Fitting a minibinder to a bacterial TIM barrel protein

A surface that mixes charged side chains with exposed nonpolar ones poses a double problem. A binder must cover the greasy patches while offering nearby charges partners that can compete with water. The site considered here, on a bacterial xylose isomerase-like TIM barrel domain-containing protein, is such a surface, and much of it lies on loops.

Target sequence: MERNMNRRNLLQMLPAAVAAGSLPLGAAPKIDTSAGFRLGVATYSLRGFLRPKAIEMLKVLDVESISLKEFHAKIKSDPAEWAQARKDCEAAGLRIASVGNITMTVDNDEEIELNFKYAQALGAEGIVMAPTVAVLPRIEKYVKKYNIKAMIHNHGPEDKNFPTPQSVLDAVKNMDERMGCCIDVGHTVRTGADVLESIKSAGKRLHDFHMKDLRDLSDKASQCEVGDGKIPVPAMFKLLRQVKYKGNVNLEYEINLKDPLPGMVKSFAYMRGVLAGMQA

Starting minibinder, 92 residues: MSKKEKEKKKKIEKIFEKAAKVMKEIHKEKNIVPSWLVAMAVDEFKDNPEIGEEPVDLFLEVMEVFIEESDNKEKKKELKKLYKELKKVKKE

Structure prediction before any mutation:
């Protein structure tokens, strides 16, 4: 009894102490997930840095979810490099929600499937991609085989394949439901398309976002910190909550290649402020 | 791809090669930007039969950093010429 009580008390105290230390009492959900979707970073934002430094910067931003660009885990490498990249991200508390953006213009099984093997090894739920229309049936084959979402990224008026979210929806309307869009809000508004209408139209095919802001909705070069431009972020976040979007909203910060962190901090402060206001 | 687009792609590839050589030389003198980023932008552009906007935009962005930060006046002047040429060809 005494020996079993001492061992039992120690075990009970250890789990309770760990739980009390690990789980704050009365904690609200983390702000980045408080509306049901997840704020994250597209690591293209950190394209000027190798993976170790990029992870340090992601820790400063206090994010838990990423879309991992090839700059930080090279596709044309070996499975050991993929495994190491995943290990490094997970050890830093980062969830790899997707990989990309990956250009997929070669209609070839080996070329296309490599990207799905890569995404699978990294534990990603989807691939942000820039395919041609012609390659979509082959992509669908591997979406089904790997159970990995195709998150087709629109690139604005210059893109002859997918200028708008609607162009993605039109191309995949008769395909597997895992064929869907990654809405790039900046490229969307540059076409004159409405981001709010694009979200509504995408419905269950809305798989991901590349979040940015523009001072001039017709000018890609006018990109600014989220909150300083004209993209209707509060209305967008309210709509995403209303439609119960559960995916990522990933900041894609394309300003100041060598020192993006101050602008990314400002952008996250704004987005977190919008989410906090929606909770109140 | 049309004949015009194939010619445009060849023009861009030549500019990439010239600019990458200059930037490699600057990098040996002063470590400005990770040289692997230049190589990845070139490889992505070459690996795709169609002209992708992102690799060209990334390459231009990297050139801007080298132009701004290099201490070598002659190589900066050469990069500035190639930068202007690339922007012009991109718009063709």
């Amino acid at each position: 009894m005494e020996r079993n009580m001492n061992r039992r008390n120690l075990l009970q105290m250890l789990p309770a102490a760990v739980a009390a230390g690990s789980l704050p009492l009365g904690a609200a959900p983390k702000i980045d997930t408080s509306a049901g979707f997840r704020l994250g970073v597209a690591t293209y934002s950190l394209r000027g840095f190798l993976r170790p430094k990029a992870i340090e910067m992601l820790k400063v931003l206090d994010v838990e979810s990423i879309s991992l660009k090839e700059f930080h885990a090279k596709i044309k490498s070996d499975p050991a490099e993929w495994a190491q990249a995943r290990k490094d991200c997970e050890a830093a508390g980062l969830r790899i929600a997707s990989v990309g953006n990956i250009t997929m213009t070669v209609d070839n099984d080996e070329e296309i499937e490599l990207n799905f093997k890569y995404a699978q090894a990294l534990g990603a739920e989807g691939i942000v991609m820039a395919p041609t229309v012609a390659v979509l049936p082959r992509i669908e084959k591997y979406v089904k085989k790997y159970n990995i979402k195709a998150m087709i990224h629109n690139h604005g008026p210059e893109d002859k394949n997918f200028p708008t979210p609607q162009s993605v929806l039109d191309a995949v309307k008769n395909m597997d439901e895992r064929m869907g869009c990654c809405i790039d809000v900046g490229h969307t508004v540059r076409t004159g398309a409405d981001v709010l209408e694009s979200i509504k139209s995408a419905g269950k095919r809305l798989h991901d976002f590349h979040m940015k802001d523009l001072r001039d909705l017709s000018d890609k070069a006018s990109q600014c910190e989220v909150g300083d431009g004209k993209i209707p972020v509060p209305a967008m976040f309210k709509l995403l909550r209303q439609v119960k979007y559960k995916g990522n909203v990933n900041l894609e910060y394309e300003i100041n290649l060598k020192d993006p962190l101050p602008g990314m901090v400002k952008s996250f402060a704004y987005m977190r402020g919008v989410l906090a206001g929606m909770q109140a | 791809m049309s004949k015009k687009e194939k010619e445009k792609k060849k023009k861009i590839e030549k500019i990439f090669e010239k600019a990458a050589k200059v930037m490699k030389e600057i990098h040996k003198e002063k470590n400005i930007v990770p040289s692997w980023l230049v190589a990845m932008a070139v490889d992505e552009f070459k690996d795709n039969p169609e002209i992708g906007e992102e690799p060209v935009d990334l390459f231009l962005e990297v050139m801007e950093v080298f132009i701004e930060e290099s201490d070598n006046k002659e190589k900066k002047k050469e990069l500035k010429k190639l930068y202007k040429e690339l922007k012009k060809v991109k718009k063709e």

All structures and binding effects described here are computed, not measured. Each mutant is made from the baseline, meaning the best design so far, and is compared with it.

Would the binder bind better or worse with serine in place of Asn48 and lysine in place of Glu53? Worse, by prediction. The binder's loop residue Asn48 rests on target Thr103 and hydrogen-bonds to Thr105, while Glu53, in its third helix, forms a salt bridge with target Lys220 close to Glu158. Lysine might suit Glu158 but repel Lys220, and serine may be too short for the threonines. The mutant cannot be placed reliably, so both explanations are tentative.

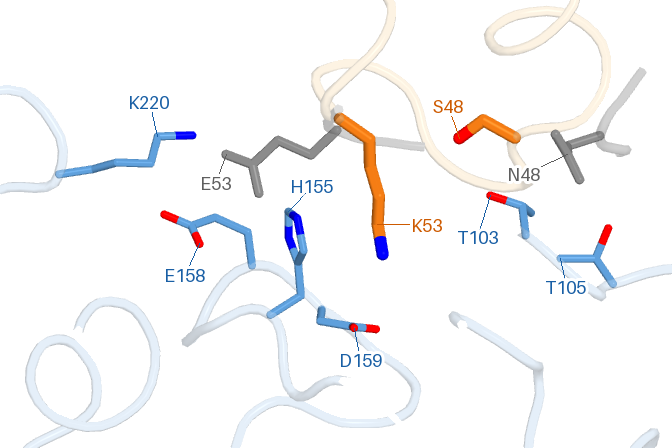
Serine in place of Asn48 and lysine in place of Glu53 near target Thr103, Thr105, Glu158 and Lys220, with old side chains gray, new ones orange and target residues blue. Each close-up shows one of several predicted models, with close polar atoms joined by dashes; a bond that most other predictions lack is treated as absent in the text.

Does the binder bind the target better with asparagine in place of Asp47 and alanine in place of Glu69? No, it is predicted to bind far worse. In the baseline, Asp47 on the second helix pairs with target Lys76, and Glu69 on the third lies against target Lys258 in a salt bridge. Both negative charges disappear, and no dependable pose emerges. Either loss could be responsible.

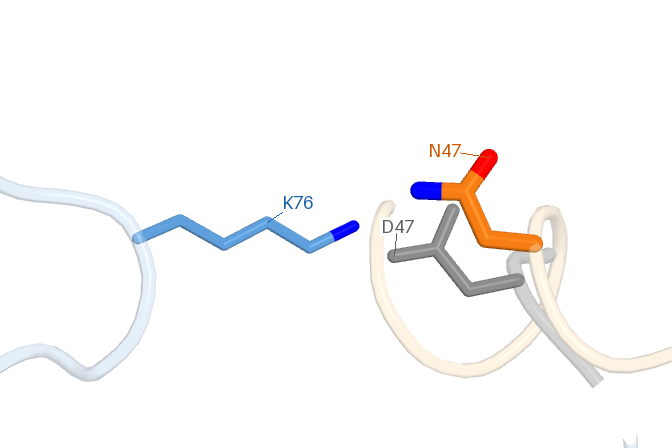
Asparagine in place of Asp47, beside target Lys76.

How would leucine in place of Glu5 and glutamine in place of Glu69 affect the bound state? The modelled bound state is greatly destabilised. Glu5, in the binder's first helix, normally pairs with target Lys160, as Glu69 does with target Lys258. Neither replacement can form a salt bridge, which may explain why the mutant has no well-defined position on the target.

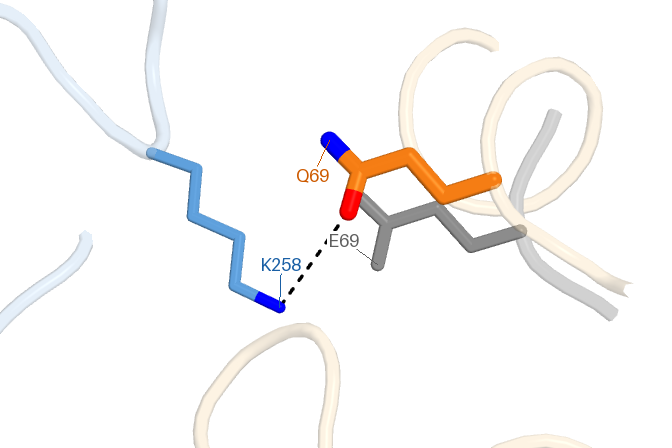
Glutamine in place of Glu69, beside target Lys258.

True or false: tyrosine in place of Leu37 with glycine in place of Met40 would favor binding? False; the pair is predicted to disfavor it strongly. On the binder's second helix, Leu37 contacts target Leu257, and Met40 lies against target Glu70 and Phe71. Glycine removes a side chain and tends to loosen helices, while tyrosine may crowd a space that fits leucine. The new contacts are too uncertain to confirm either idea.

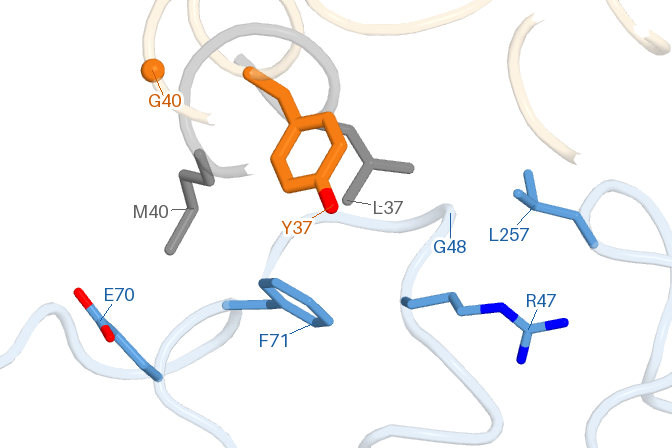
Tyrosine in place of Leu37 and glycine in place of Met40, laid onto the baseline pose near target Glu70, Phe71 and Leu257.

Were the binder to carry only glutamine in place of Glu69, how would it fare? It is expected to fare far worse than the baseline. Glutamine keeps roughly the shape of glutamate but lacks its charge, and no trustworthy pose results. The salt bridge to target Lys258 therefore seems important, and its loss could also account for both earlier mutants altered at this position.

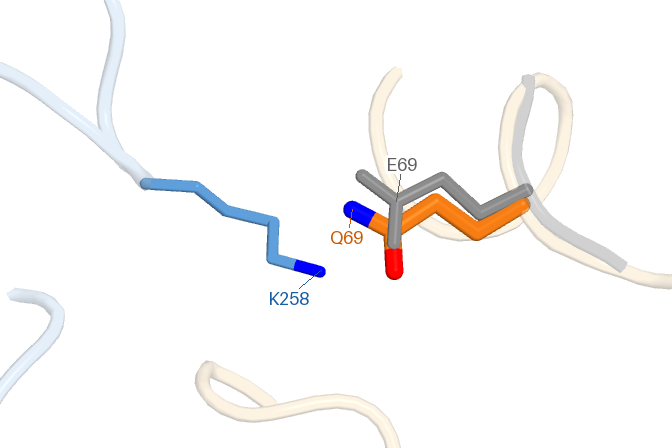
Glutamine in place of Glu69, laid onto the baseline pose beside target Lys258.

Would binding be better or worse with glutamine in place of Gly52? Better, according to the prediction. This glycine sits in the loop between the binder's second and third helices and makes no lasting target contact. Glutamine reaches across to lie against target Thr103, and the added packing plausibly explains the gain. This mutant becomes the baseline.

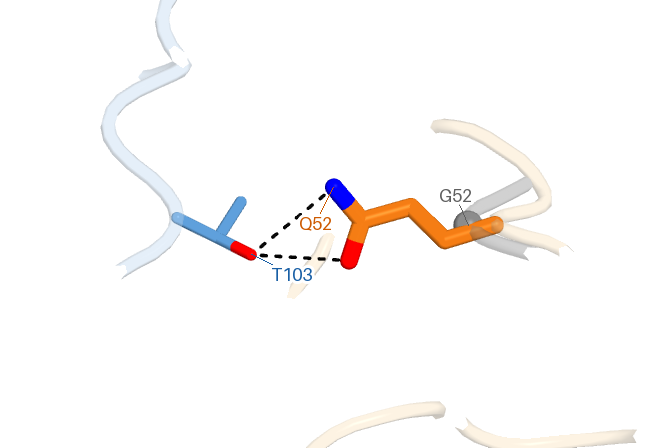
Glutamine in place of Gly52, beside target Thr103.

Does the binder bind better with leucine in place of Trp36 and glutamine in place of Val62? No, computed binding is far worse. Trp36, on the second helix, covers target Leu50 and Phe71, whereas leucine only grazes Leu50. Binder position 62 just brushes target Leu257 before and after. Elsewhere, binder Glu44 gains a hydrogen bond to target Thr103, and binder Ile32 loses a backbone hydrogen bond to target Lys258. Lost aromatic packing is a likely cause, though glutamine might also disturb the binder's fold.

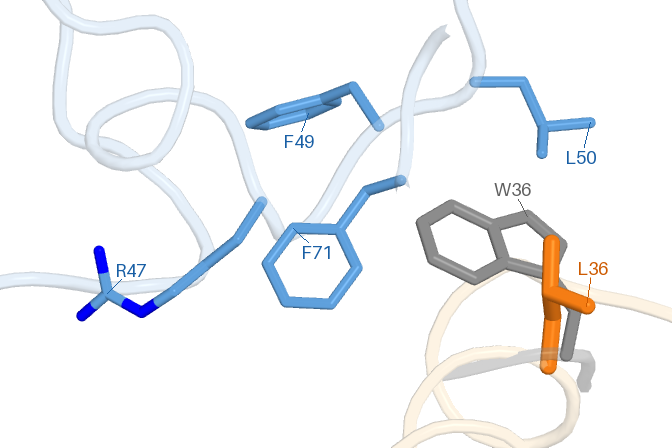
Leucine in place of Trp36, near target Phe49, Leu50 and Phe71.

What impact would tyrosine in place of Val65 have on the bound state? It is predicted to be destabilised. Valine, on the third helix, touches target Lys258, and tyrosine reaches Leu257 as well. Binder Glu44 again bonds to target Thr103, but Lys258 loses its hydrogen bond with binder Ile32 and its packing against binder Glu69. The bulky ring may disrupt more around this lysine than it adds.

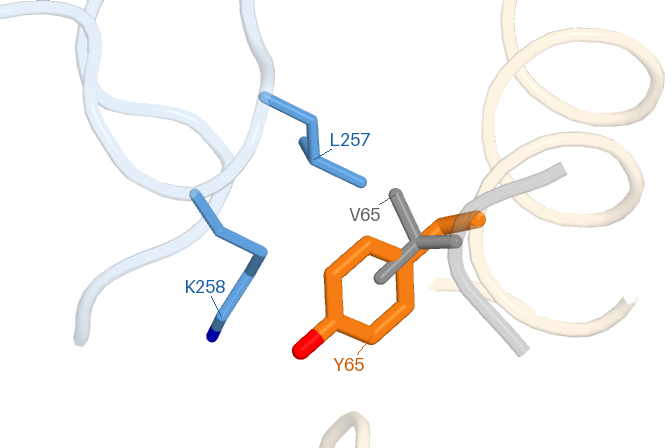
Tyrosine in place of Val65, beside target Leu257 and Lys258.

True or false: relative to the baseline, aspartate in place of Glu61 would favor binding? False; predicted binding is far weaker. Both acids reach from the third helix to pair with target Arg47, but only glutamate also rests against target Leu257. Binder Glu50 and Glu54 gain contacts with target Lys160 and His155 respectively, while binder Ile32 and Asn48 lose hydrogen bonds and Gln52 leaves target Thr103. Keeping the salt bridge with a shorter side chain may pull the interface out of alignment.

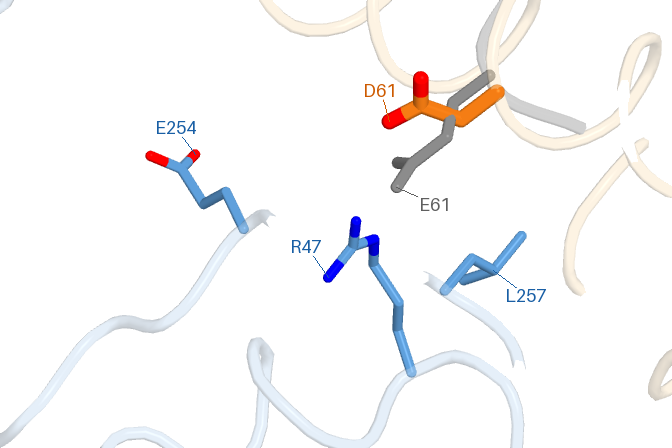
Aspartate in place of Glu61, near target Arg47, Glu254 and Leu257.

Were the binder to carry threonine in place of Glu54 and phenylalanine in place of Asp57, how would it fare? Far worse than the baseline, the model suggests. On the third helix, Glu54 lies against target Tyr44 and pairs with Lys69, while Asp57 pairs with target Lys220. The mutant's placement is unresolved, perhaps because neutral replacements leave both lysines without partners.

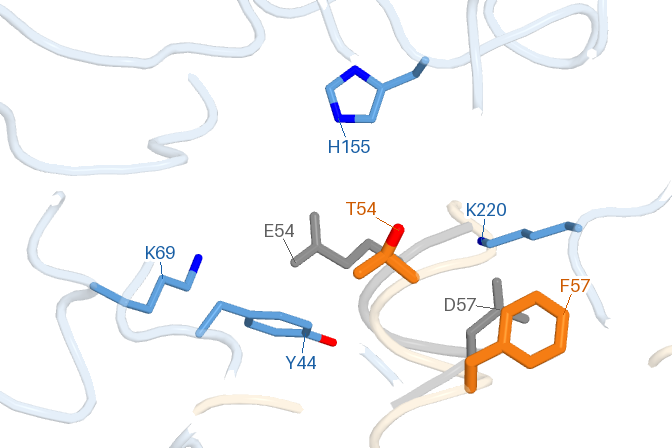
Threonine in place of Glu54 and phenylalanine in place of Asp57, near target Tyr44, Lys69, His155 and Lys220.

Would the binder do better or worse with tyrosine in place of Pro34 and glycine in place of Pro49? Better, as modelled. Pro34, on the second helix, contacts target Gly48 and Phe49, whereas tyrosine lies against target Leu257. In the loop, Pro49 only skims target Thr105, but glycine makes a backbone hydrogen bond to it, perhaps helped by its flexibility. Binder Val33 also settles against target Gly48 and Leu50, and binder Glu50 bonds to target Asn161. The backbone bond from binder Ile32 is lost here too, so it appears dispensable. Both mutations enter the baseline, their separate contributions unknown.

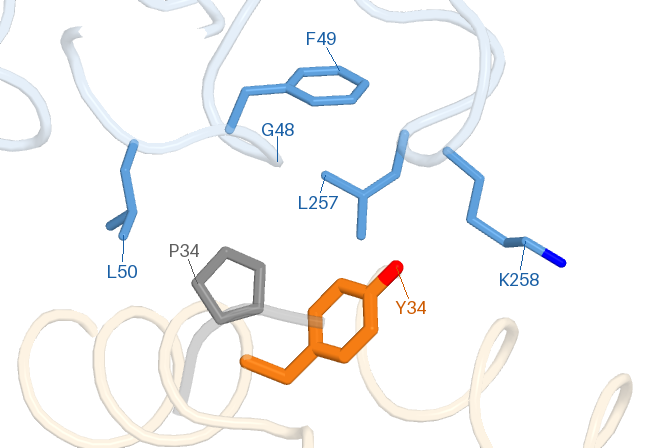
Tyrosine in place of Pro34, near target Gly48, Phe49 and Leu257.

Does binding improve with proline in place of Asp47? No, it is predicted to be far worse. The acid that pairs with target Lys76 is gone, and no reliable bound arrangement is found. Proline also restricts the backbone and lacks an amide hydrogen, so it may distort the end of the second helix and the adjoining loop.

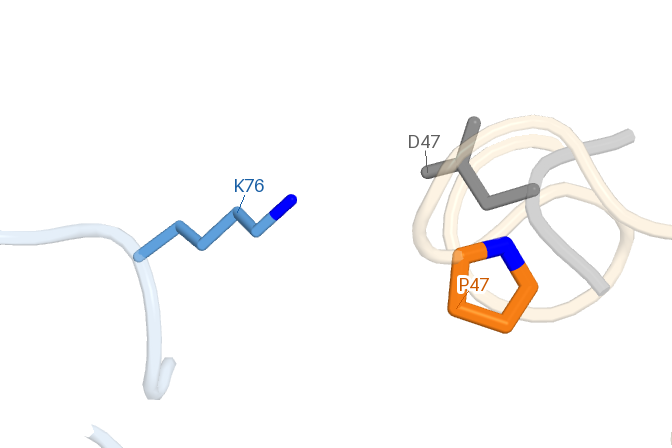
Proline in place of Asp47, beside target Lys76.

How would you characterise the impact of glutamate in place of Asp57? The computed stability of the bound state is essentially unaltered. Either acid forms the salt bridge with target Lys220, whose flexible side chain presumably accommodates the extra length. The baseline keeps aspartate.

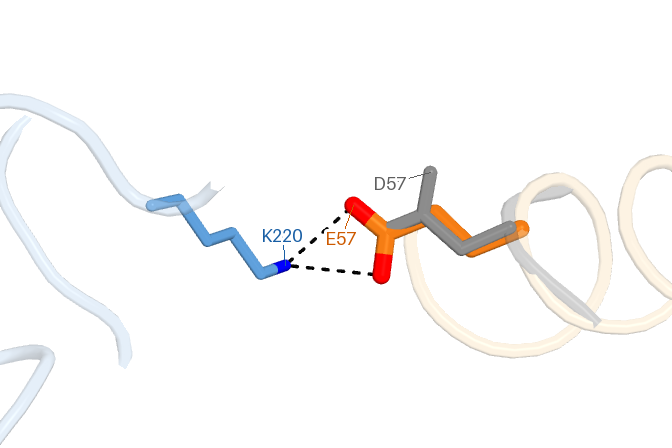
Glutamate in place of Asp57, beside target Lys220.

True or false: phenylalanine in place of both Met40 and Ile51 would favor binding? True, by prediction. Phe40 keeps methionine's contacts with target Glu70 and Phe71 and adds Lys69. In the binder's loop, Ile51 has no consistent target contact, and Phe51 only brushes target Glu158. Binder Ile32, Trp36 and Glu50 gain packing against target Leu50, Lys74 and Lys160 respectively. Meanwhile binder Asp47 loses its salt bridge, Asn48 its hydrogen bond and Gln52 its packing, so none of these seems essential in this design. The broad ring at position 40 may fit the surface better, but neither mutation is tested alone. Both join the baseline.

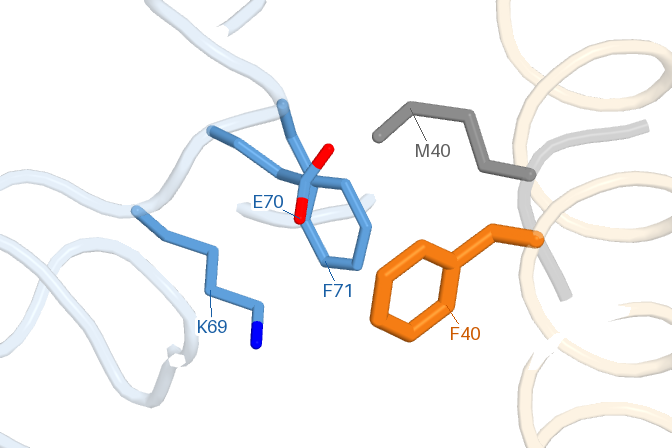
Phenylalanine in place of Met40, beside target Lys69, Glu70 and Phe71.

How would the binder fare were it to carry histidine in place of Trp36 and methionine in place of Phe40? It is expected to bind far worse than the baseline. Trp36 now rests on target Lys74, while the smaller, more polar histidine merely grazes target Leu50. Methionine retains target Lys69 and Phe71 but loses Glu70. Binder Ile32 leaves target Leu50, and contacts shift at binder Glu44, Glu50 and Phe51. Shrinking the aromatic face of the second helix probably explains the drop.

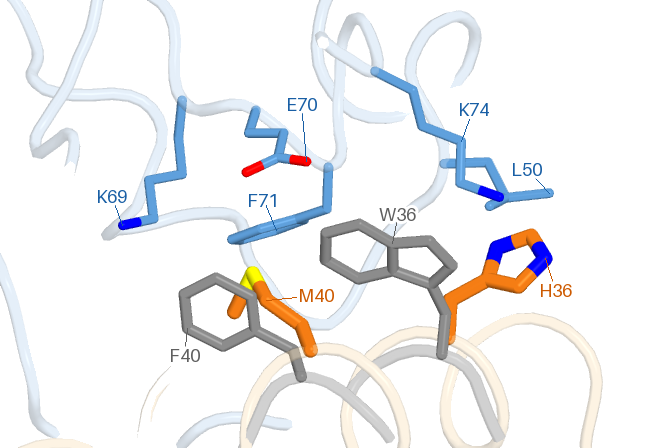
Histidine in place of Trp36 and methionine in place of Phe40, near target Leu50, Lys69, Glu70, Phe71 and Lys74.

Would the binder bind better or worse with serine in place of Ile26? Neither; predicted binding is similar. This first-helix position makes no sustained target contact with either side chain. Binder Ile32 and Glu50 lose their packing against target Leu50 and Lys160, apparently at little cost. The baseline keeps isoleucine.

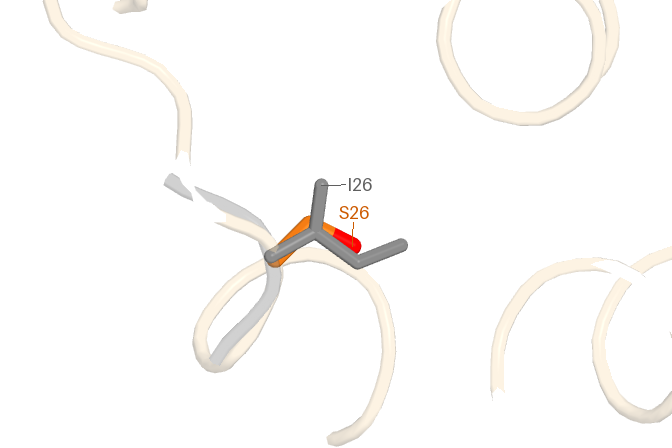
Serine in place of Ile26, with no target residue close enough to draw.

The best design overall carries tyrosine in place of Pro34, phenylalanine in place of Met40 and Ile51, glycine in place of Pro49 and glutamine in place of Gly52. It is predicted to bind far better than the starting design, with a confidently modelled interface.

Final sequence: MSKKEKEKKKKIEKIFEKAAKVMKEIHKEKNIVYSWLVAFAVDEFKDNGEFQEEPVDLFLEVMEVFIEESDNKEKKKELKKLYKELKKVKKE

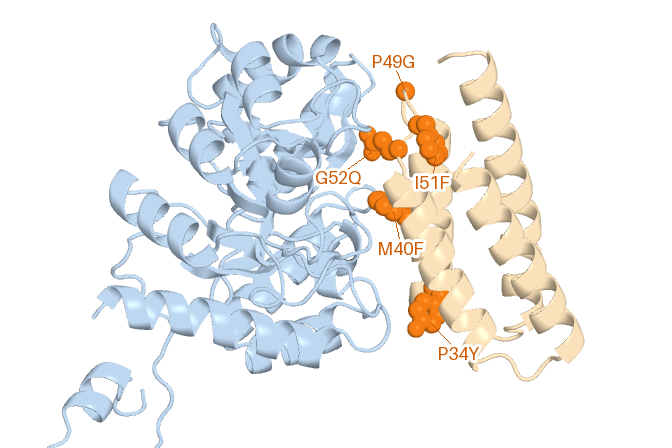
The final complex, with the target pale blue, the binder pale orange and side chains that differ from the start as orange spheres.

The predictions favor a binder that presents a nonpolar face on its second helix and an acidic face on its third. On the second helix, Ile32, Val33 and Leu37 cover target residues 47 to 50 and Phe71. Large aromatic side chains appear to suit binder positions 36 and 40, against target Lys74 and residues 69 to 71, although that evidence comes from paired mutations.

On the third helix, the predictions favor a negative charge at position 69 for target Lys258, the full length of glutamate at 61 for target Arg47 and Leu257, either acid at 57 for target Lys220, and compact valine over tyrosine at 65. Binder Glu53 and Glu68 reinforce the pairing with those lysines, while Glu5, Glu44 and Glu54 make polar contacts with target Lys160, Thr103 and His187 respectively. In the binder's connecting loop, glutamine is favored over glycine at 52, and glycine at 49 does well in combination with Tyr34. The changes to avoid, on these predictions, are neutralising or reversing the third helix's interface acids, shortening Glu61, crowding target Lys258, shrinking the second helix's large side chains and putting proline at binder position 47.